Engineer: The target is an HPt domain-containing protein from Arthrobacter: MAALPAAAPLVDPAALQDLGVQLDSPAVAKGFARDYTKMWDQRYRSLASALERGDLAGSMDAVLSLKTSSAMVGGLRLAQLAGELEGALRAGDMDHALSLLHDVAERGDETVDELQFSYVLWES

The starting binder is an antibody Fv: VH: QVQLQQSGPELVRPGVSVKISCKGSGYTFKSSYMHWVKQSHAESLEWIGVIFAADGETNYNQKFKDKATMTVDISSSTAYLELARLTSEDSAIYYCARQDLTEPRLDYWGQGTLVTVSS VL: DIVMTQTPKFLLVSAGDKVTITCKASQSLSDRLTWYQQKPGQSPKLLIYYSSSRYAGVPDRFTGSGYGTDFTFTISTVQAEDLAVYFCQQLNSSPATFGGGTKVEIK

Co-folded model of the target and the binder:
């Protein structure tokens, strides 16, 4: 069960909307969403590979990158999971970190789908 | 108050082109998408495409790819739909409809522009 | 293209009746389904988005539900002013598509 309410959106649009307003560039907000969706597979594979190798430093780098990028696009549920995985790594609990990987994959796929829907990231 | 004001009705002969305008007011035009929808009769809504006002990026229904061209003019907060080489099958009401950034729903619609193609 | 099959095509009802309209999508939409109302001579108006969320100002008698491919729109106690054509729509993939509409008349 995530700490956020079940009715909360998978993606909070306020994060990128605020950035777009601050930069006076809604196209930048859309660009971040598009870049996130294109990089998701690589970010997930990097995290999964590092965890499976037992590479603590690599796993920490990957999970912090995932946490930060997810928060930037408003992917709150995924950012929270990345935080939980980060905590497991800091506690040295590699079994718990590995146990979270399936949930990270599911939330990430759902986050990408929601971003593609919300930002109309349809290719011509 | 969000409003979308479309240009007036067009009565034209086959083979000409028309350009319909849709002026947005009461919101930040460049932070939104404009959709275009064709209504041939009371129970027939067809999506033509969408354009993002900030960068002009488009996505078209392939059915309309060779018929319709969407553009925007940010300085006038106006979106345009150009329909080429009209035939009687293009006779319809054409709507513009707004989607705010990250809100995937058409929350405001223009009043519609009637296009009548008559021989 | 995602085909949106809307039933029934036509309802003749009395004021106070419950109206139920279904919309079936040819592919899963999860909860990404929108409902519009178009009164005679007017533009479509947004009623429901994300399957069940009412847009601002939409009366409580209008409700939506569903997930995946099967969606339902309900008017709990229809009023004379609800005479309209109702459409479901998906914006999940290109091309966006509408249902064929349901005309609701009040006798």
């Amino acid at each position: 069960m995530a700490a956020l309410p079940a009715a909360a959106p998978l993606v909070d649009p306020a994060a990128l909307q605020d950035l777009g307003v601050q930069l006076d560039s809604p196209a930048v907000a859309k660009g971040f969403a598009r870049d996130y969706t294109k990089m998701w597979d690589q970010r997930y594979r990097s995290l999964a590979s590092a965890l499976e190798r037992g590479d603590l430093a690599g796993s920490m780098d990957a999970v912090l990158s995932l946490k930060t990028s997810s928060a930037m696009v408003g992917g709150l549920r995924l950012a929270q999971l990345a935080g939980e995985l980060e905590g497991a790594l800091r506690a040295g609990d590699m079994d718990h970190a590995l146990s979270l990987l399936h949930d990270v994959a599911e939330r990430g796929d759902e986050t990408v789908d929601e971003l593609q829907f919300s930002y109309v990231l349809w290719e011509s | 108050q969000v409003q979308l004001q479309q240009s007036g009705p067009e009565l034209v002969r086959p083979g000409v082109s028309v350009k319909i305008s849709c002026k947005g007011s009461g919101y930040t035009f460049k932070s939104s998408y404009m959709h275009w929808v064709k209504q041939s009769h009371a129970e027939s809504l067809e999506w033509i495409g969408v354009i993002f006002a900030a960068d002009g990026e488009t996505n078209y229904n392939q059915k309309f790819k060779d018929k319709a061209t969407m553009t925007v003019d940010i300085s006038s907060s106006t979106a345009y739909l150009e329909l080429a080489r009209l035939t009687s099958e293009d006779s319809a009401i054409y709507y513009c409809a707004r989607q705010d950034l990250t809100e995937p729903r058409l929350d405001y619609w223009g009043q519609g522009t009637l296009v009548t193609v008559s021989s | 293209d995602i085909v949106m099959t809307q039933t029934p095509k036509f309802l003749l009802v009395s004021a106070g009746d419950k109206v139920t309209i279904t919309c079936k999508a040819s592919q899963s939409l999860s909860d990404r389904l929108t409902w519009y109302q178009q009164k005679p001579g007017q533009s479509p108006k947004l009623l429901i988005y994300y399957s069940s969320s009412r847009y601002a100002g939409v009366p409580d008698r209008f409700t939506g539900s569903g997930y995946g491919t099967d969606f339902t729109f309900t008017i709990s106690t229809v009023q004379a002013e609800d005479l309209a054509v109702y459409f479901c729509q998906q914006l999940n993939s290109s091309p966006a598509t509408f249902g064929g509409g349901t005309k609701v008349e009040i006798k």

Where does it sit?

Analyst: On a mostly helical surface that includes target P13, Q17, P26, K30, R34 and the stretch from D113 to S124. The heavy chain covers most of it, with the light chain near target E114, F117 and W122. Numbering runs sequentially along each chain, without an antibody scheme. All structures and binding effects here are model predictions, not experimental findings.

Engineer: What happens with heavy Y33->K in CDR-H1 and heavy F52->T in CDR-H2?

Analyst: Predicted affinity falls sharply. In the parent sequence, heavy Y33 hydrogen-bonds to the target Y119 backbone and rests on V120, while heavy F52 lies against target P26 and K30. The variant has no reliable placement. Losing both rings probably strips away useful nonpolar surface, though their effects can't be separated.

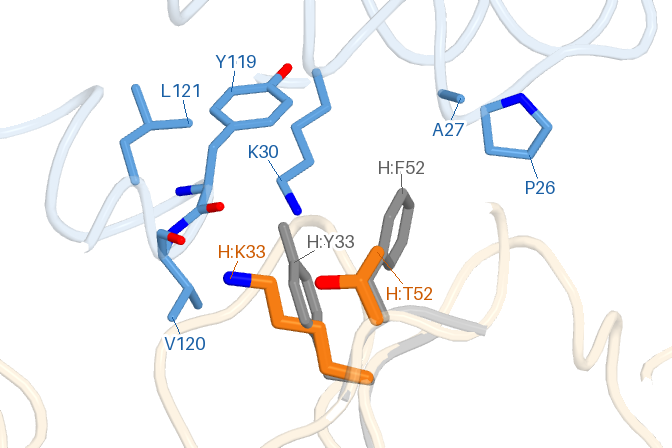
Heavy Y33->K and F52->T overlaid on the parent pose near target P26, K30 and Y119, with old side chains gray, new ones orange and target residues blue. Dashes in these pictures mark polar contacts in a single prediction; the description keeps to bonds found in a majority of the models.

Engineer: And heavy L101->I with T102->I, in CDR-H3?

Analyst: That variant is expected to be a much weaker binder. Both original residues touch target Y119 and hydrogen-bond to Q17, heavy L101 through its backbone. Isoleucine lacks threonine's hydroxyl and branches closer to the backbone than leucine. Either could matter, but the new pose is too uncertain to tell.

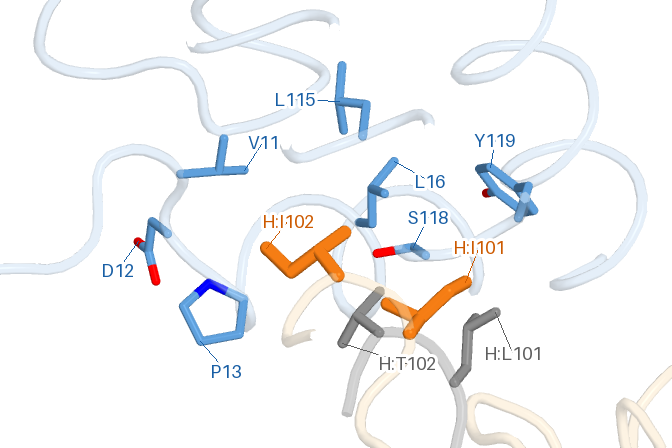
Heavy L101->I and T102->I near target P13, L16 and Y119.

Engineer: What about heavy L101->F with P104->G, in the same loop?

Analyst: It is predicted to bind better and becomes the parent sequence. Heavy F101 keeps the contact with target Y119 and reaches A29 and K30, while heavy G104 gives up most of proline's contact with target F117 and S118. The ring may fill the space more fully, or glycine may relax the loop.

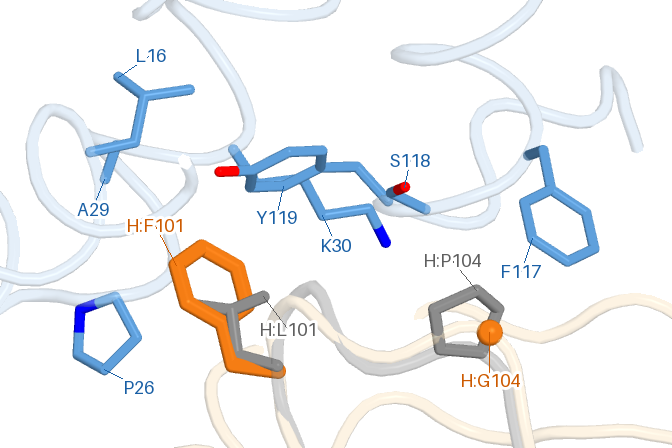
Heavy L101->F and P104->G among target A29, K30, F117 and Y119.

Engineer: How does heavy A54->F in CDR-H2 fare with light D31->E in CDR-L1?

Analyst: Predicted affinity rises, so both carry forward. Heavy A54 only grazes target P26 and A27, whereas phenylalanine covers them and S25. Light 31 goes from brushing target A3 to no lasting contact. The added packing is a plausible cause, but neither mutation is isolated.

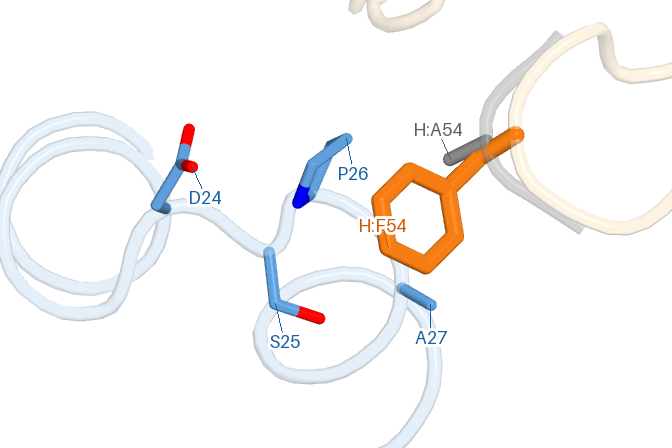
Heavy A54->F beside target S25, P26 and A27.

Engineer: Suppose heavy E57->W in CDR-H2 comes with light L91->W in CDR-L3?

Analyst: The variant is predicted to bind far worse. Heavy E57 forms salt bridges with target K30 and R34, and light L91 leans on target F117. No dependable pose emerges with the tryptophans. One removes a complementary charge, and either might crowd the interface.

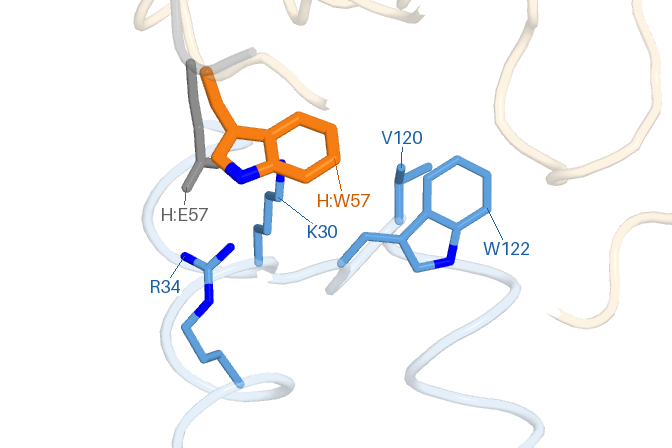
Heavy E57->W overlaid on the parent pose near target K30 and R34.

Engineer: What comes of heavy T102->I with light Y50->S in CDR-L2?

Analyst: A steep fall in predicted affinity. Heavy T102 hydrogen-bonds to target Q17, and light Y50 bonds to target E114 while lying against F117. The variant's placement is unresolved, but isoleucine has no polar group to offer, and serine is probably too short to replace tyrosine.

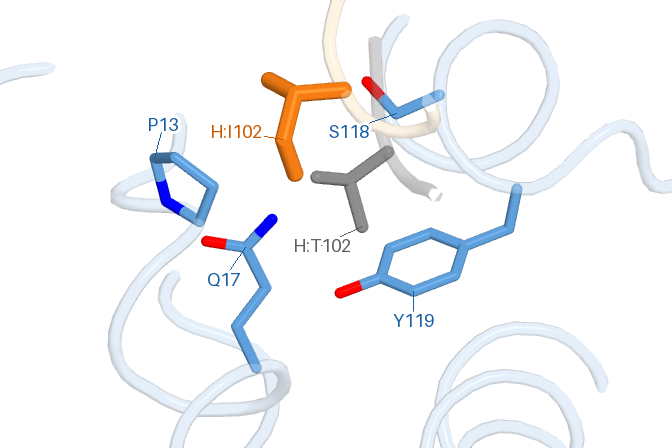
Heavy T102->I overlaid on the parent pose near target Q17, S118 and Y119.

Engineer: And heavy V50->N alone, in CDR-H2?

Analyst: It is expected to be a weaker binder. Valine sits against target W122, while asparagine hardly reaches it or V120. Heavy T58 and N59 also lose hydrogen bonds to the target's tail, although others form elsewhere. A polar amide seems a poor fit for this hydrophobic spot.

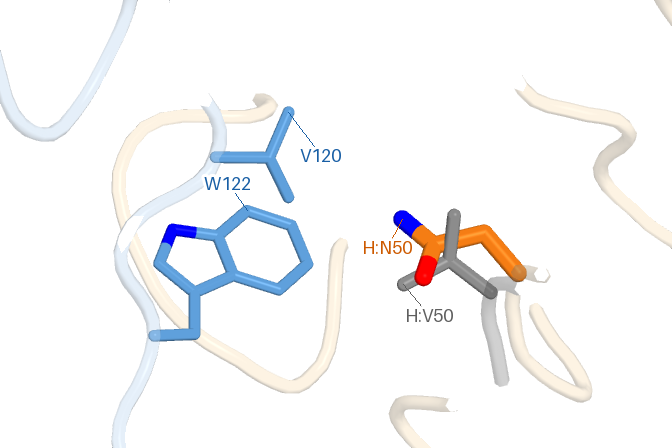
Heavy V50->N beside target V120 and W122.

Engineer: What does heavy T102->N do?

Analyst: Predicted affinity drops a long way. Asparagine still touches target Y119 but loses threonine's hydrogen bond and packing with Q17. Polarity alone appears insufficient without the geometry to use it.

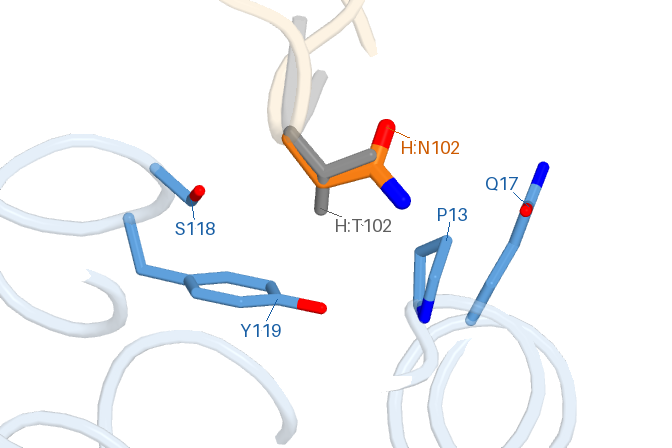
Heavy T102->N near target Q17, S118 and Y119.

Engineer: And heavy T102->G?

Analyst: This one is predicted to bind better, making it the new parent sequence. Threonine's contacts with target Q17 and Y119 give way to a hydrogen bond between the backbones of heavy G102 and target S118. Heavy Q99 also gains a bond to that target backbone. Removing the side chain probably lets the loop settle closer.

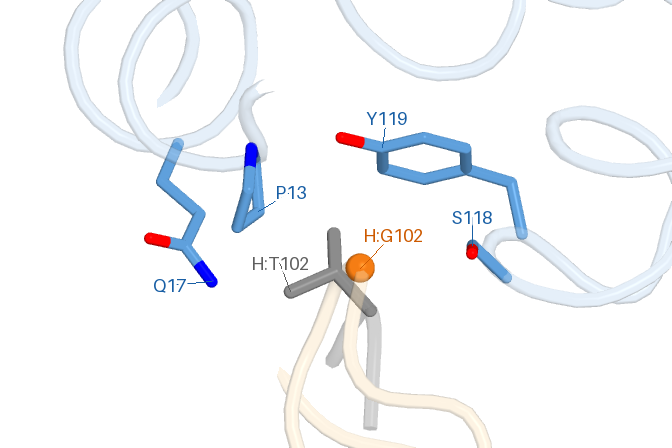
Heavy T102->G near target Q17, S118 and Y119.

Engineer: How about heavy E57->D with light E31->T?

Analyst: Expect a much weaker binder, going by the prediction. Aspartate keeps the salt bridge to target K30 but loses R34, plausibly because it is shorter, and heavy Q99 loses its bond to target S118. Light T31 makes no stable contact. It removes a negative charge near target E114, but any benefit from that is hidden in the pair.

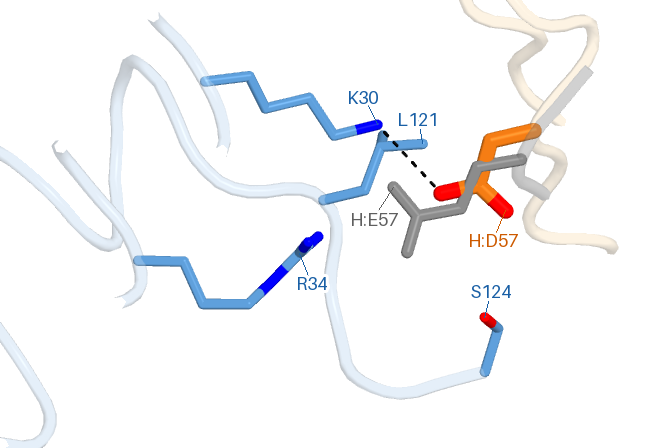
Heavy E57->D near target K30 and R34.

Engineer: What about heavy Y33->F with heavy F54->A?

Analyst: Predicted affinity rises, and the parent sequence takes both. Heavy F33 gives up tyrosine's hydrogen bond to the target Y119 backbone, stays against Y119 and V120, and adds K30, whose long hydrocarbon stem can suit a ring. Heavy A54 loses target S25 but keeps P26 and A27. The hydroxyl at 33 and the ring at 54 thus look dispensable together, though neither mutation can take sole credit.

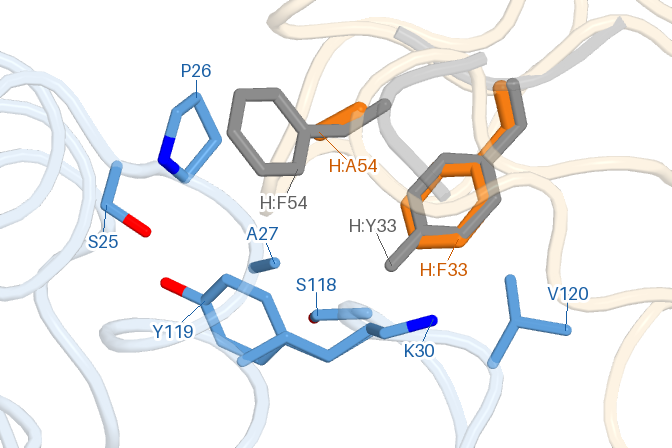
Heavy Y33->F and F54->A with target P26, A27, K30, Y119 and V120.

Engineer: What if heavy E57->D is paired with heavy G102->V?

Analyst: The pair is predicted to bind much worse. The parent sequence has heavy E57 bridging target K30 and R34, and heavy G102 bonded to the target S118 backbone. The variant can't be placed with confidence. A shorter acid and a bulkier loop residue are both suspects.

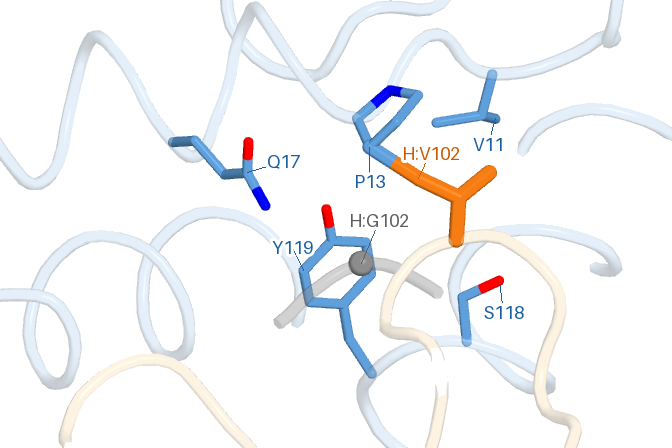
Heavy G102->V near target Q17, S118 and Y119.

Engineer: And heavy F33->Y with light R32->S in CDR-L1?

Analyst: Predicted affinity falls heavily, and no trustworthy pose remains. Heavy F33 normally touches target K30, Y119 and V120, while light R32 lies along target D113 and F117 and forms a salt bridge with E114. Earlier parent sequences accommodate tyrosine at heavy 33, so I suspect the loss of arginine beside that acidic patch.

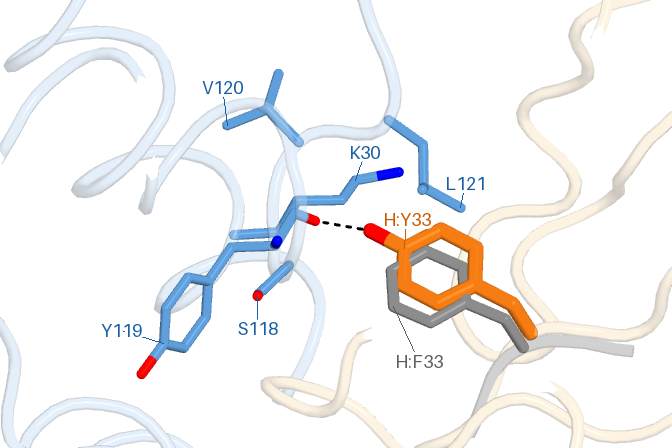
Heavy F33->Y near target K30, Y119 and V120.

Engineer: How does heavy F33->L do with heavy V50->F?

Analyst: It is expected to be a weaker binder. Heavy L33 keeps target V120 but loses K30 and Y119. Heavy F50 presses against target V120 and W122, which valine by now only skims. That gain apparently doesn't make up for the lost ring at 33, or the extra bulk has its own cost.

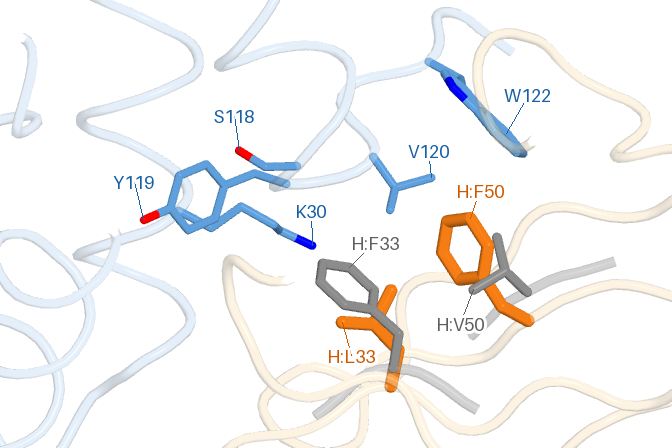
Heavy F33->L and V50->F near target K30, Y119, V120 and W122.

Engineer: What about heavy G102->V by itself?

Analyst: The predicted loss of affinity is large. The backbone bond to target S118 disappears, valine finds no consistent partner, and heavy F101 and E103 lose their hydrogen bonds to target Q17. A branched side chain seems to displace the loop. This mutation could alone account for the earlier result with heavy E57->D.

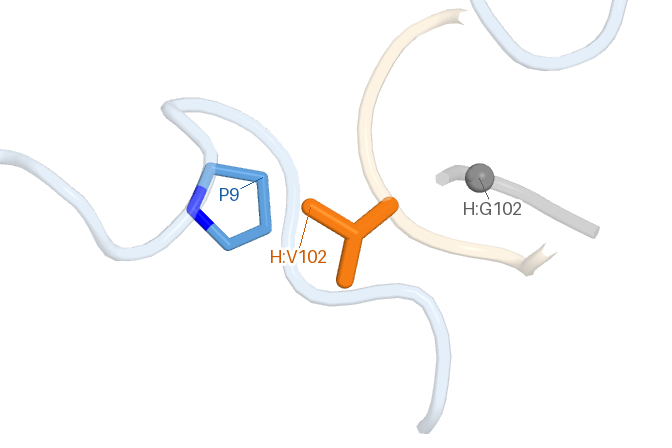
Heavy G102->V near target P9, with the parent binder overlaid on the variant's pose.

Engineer: And heavy Q99->W, in CDR-H3?

Analyst: It is predicted to bind worse. Tryptophan keeps glutamine's hydrogen bond to the target S118 backbone and adds packing against F117 and S118, so the contacts don't explain the decline.

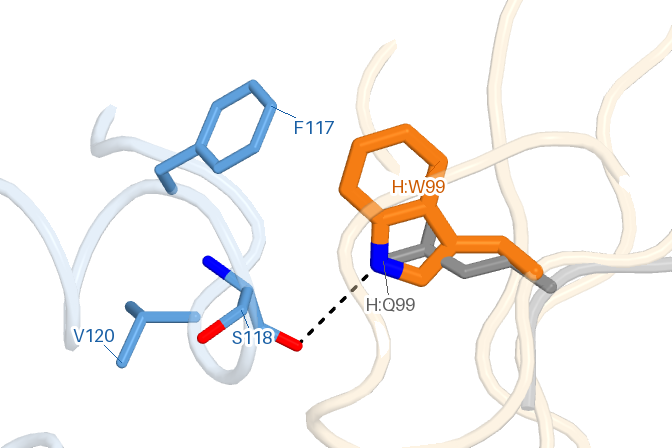
Heavy Q99->W beside target F117, S118 and V120.

Engineer: What happens with heavy F52->L?

Analyst: Predicted affinity drops steeply. Phenylalanine lies against target P26 and K30, and with leucine the complex has no convincing pose. Since leucine is also hydrophobic, the ring's size and flat face probably matter.

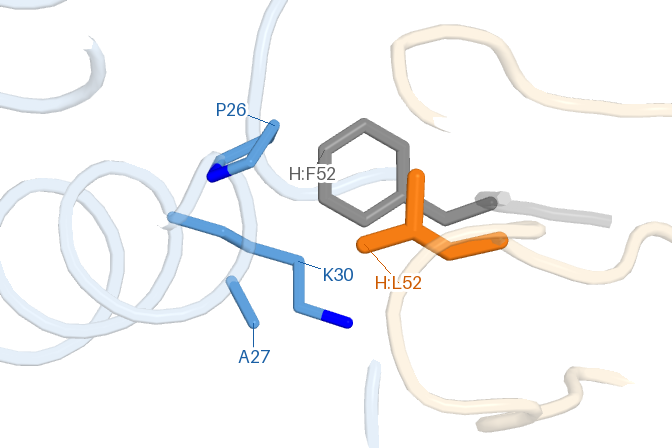
Heavy F52->L near target P26, A27 and K30.

Engineer: Which design comes out best overall?

Analyst: The parent sequence as it now stands: VH: QVQLQQSGPELVRPGVSVKISCKGSGYTFKSSFMHWVKQSHAESLEWIGVIFAADGETNYNQKFKDKATMTVDISSSTAYLELARLTSEDSAIYYCARQDFGEGRLDYWGQGTLVTVSS VL: DIVMTQTPKFLLVSAGDKVTITCKASQSLSERLTWYQQKPGQSPKLLIYYSSSRYAGVPDRFTGSGYGTDFTFTISTVQAEDLAVYFCQQLNSSPATFGGGTKVEIK

It carries heavy Y33->F, L101->F, T102->G and P104->G, plus light D31->E, with heavy 54 back at alanine. It is predicted to bind far better than the start, with a confidently modelled interface.

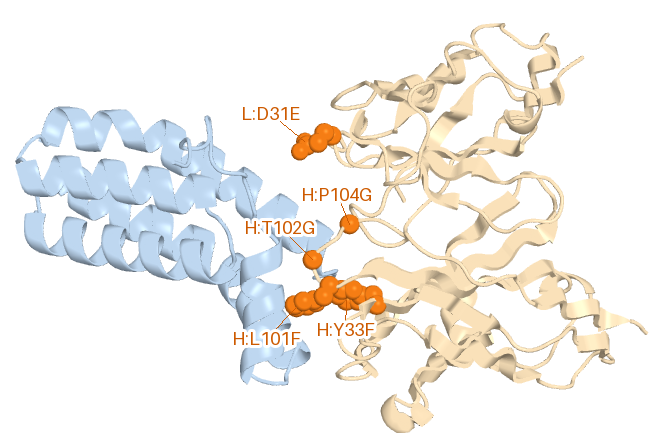
The final complex, with the target pale blue, the binder pale orange and side chains that differ from the start as orange spheres.

Engineer: So what does this target want from a binder?

Analyst: The predictions favor aromatic rings around target K30: heavy F52 toward P26, and heavy F33 and F101 toward Y119. They favor glycine at heavy 102, which lets the backbone meet target S118, with glutamine at heavy 99 alongside. Heavy 52 and 102 have the clearest evidence from single mutations.

Charges appear best matched by glutamate at heavy 57, reaching target K30 and R34, and arginine at light 32, facing target E114 alongside light Y50. That evidence comes only from paired mutations. Near target W122, a modest hydrophobic residue suits heavy 50.

The predictions argue against leucine at heavy 52, asparagine at heavy 50, valine or asparagine at heavy 102, and tryptophan at heavy 99, where extra contact still brings lower predicted affinity.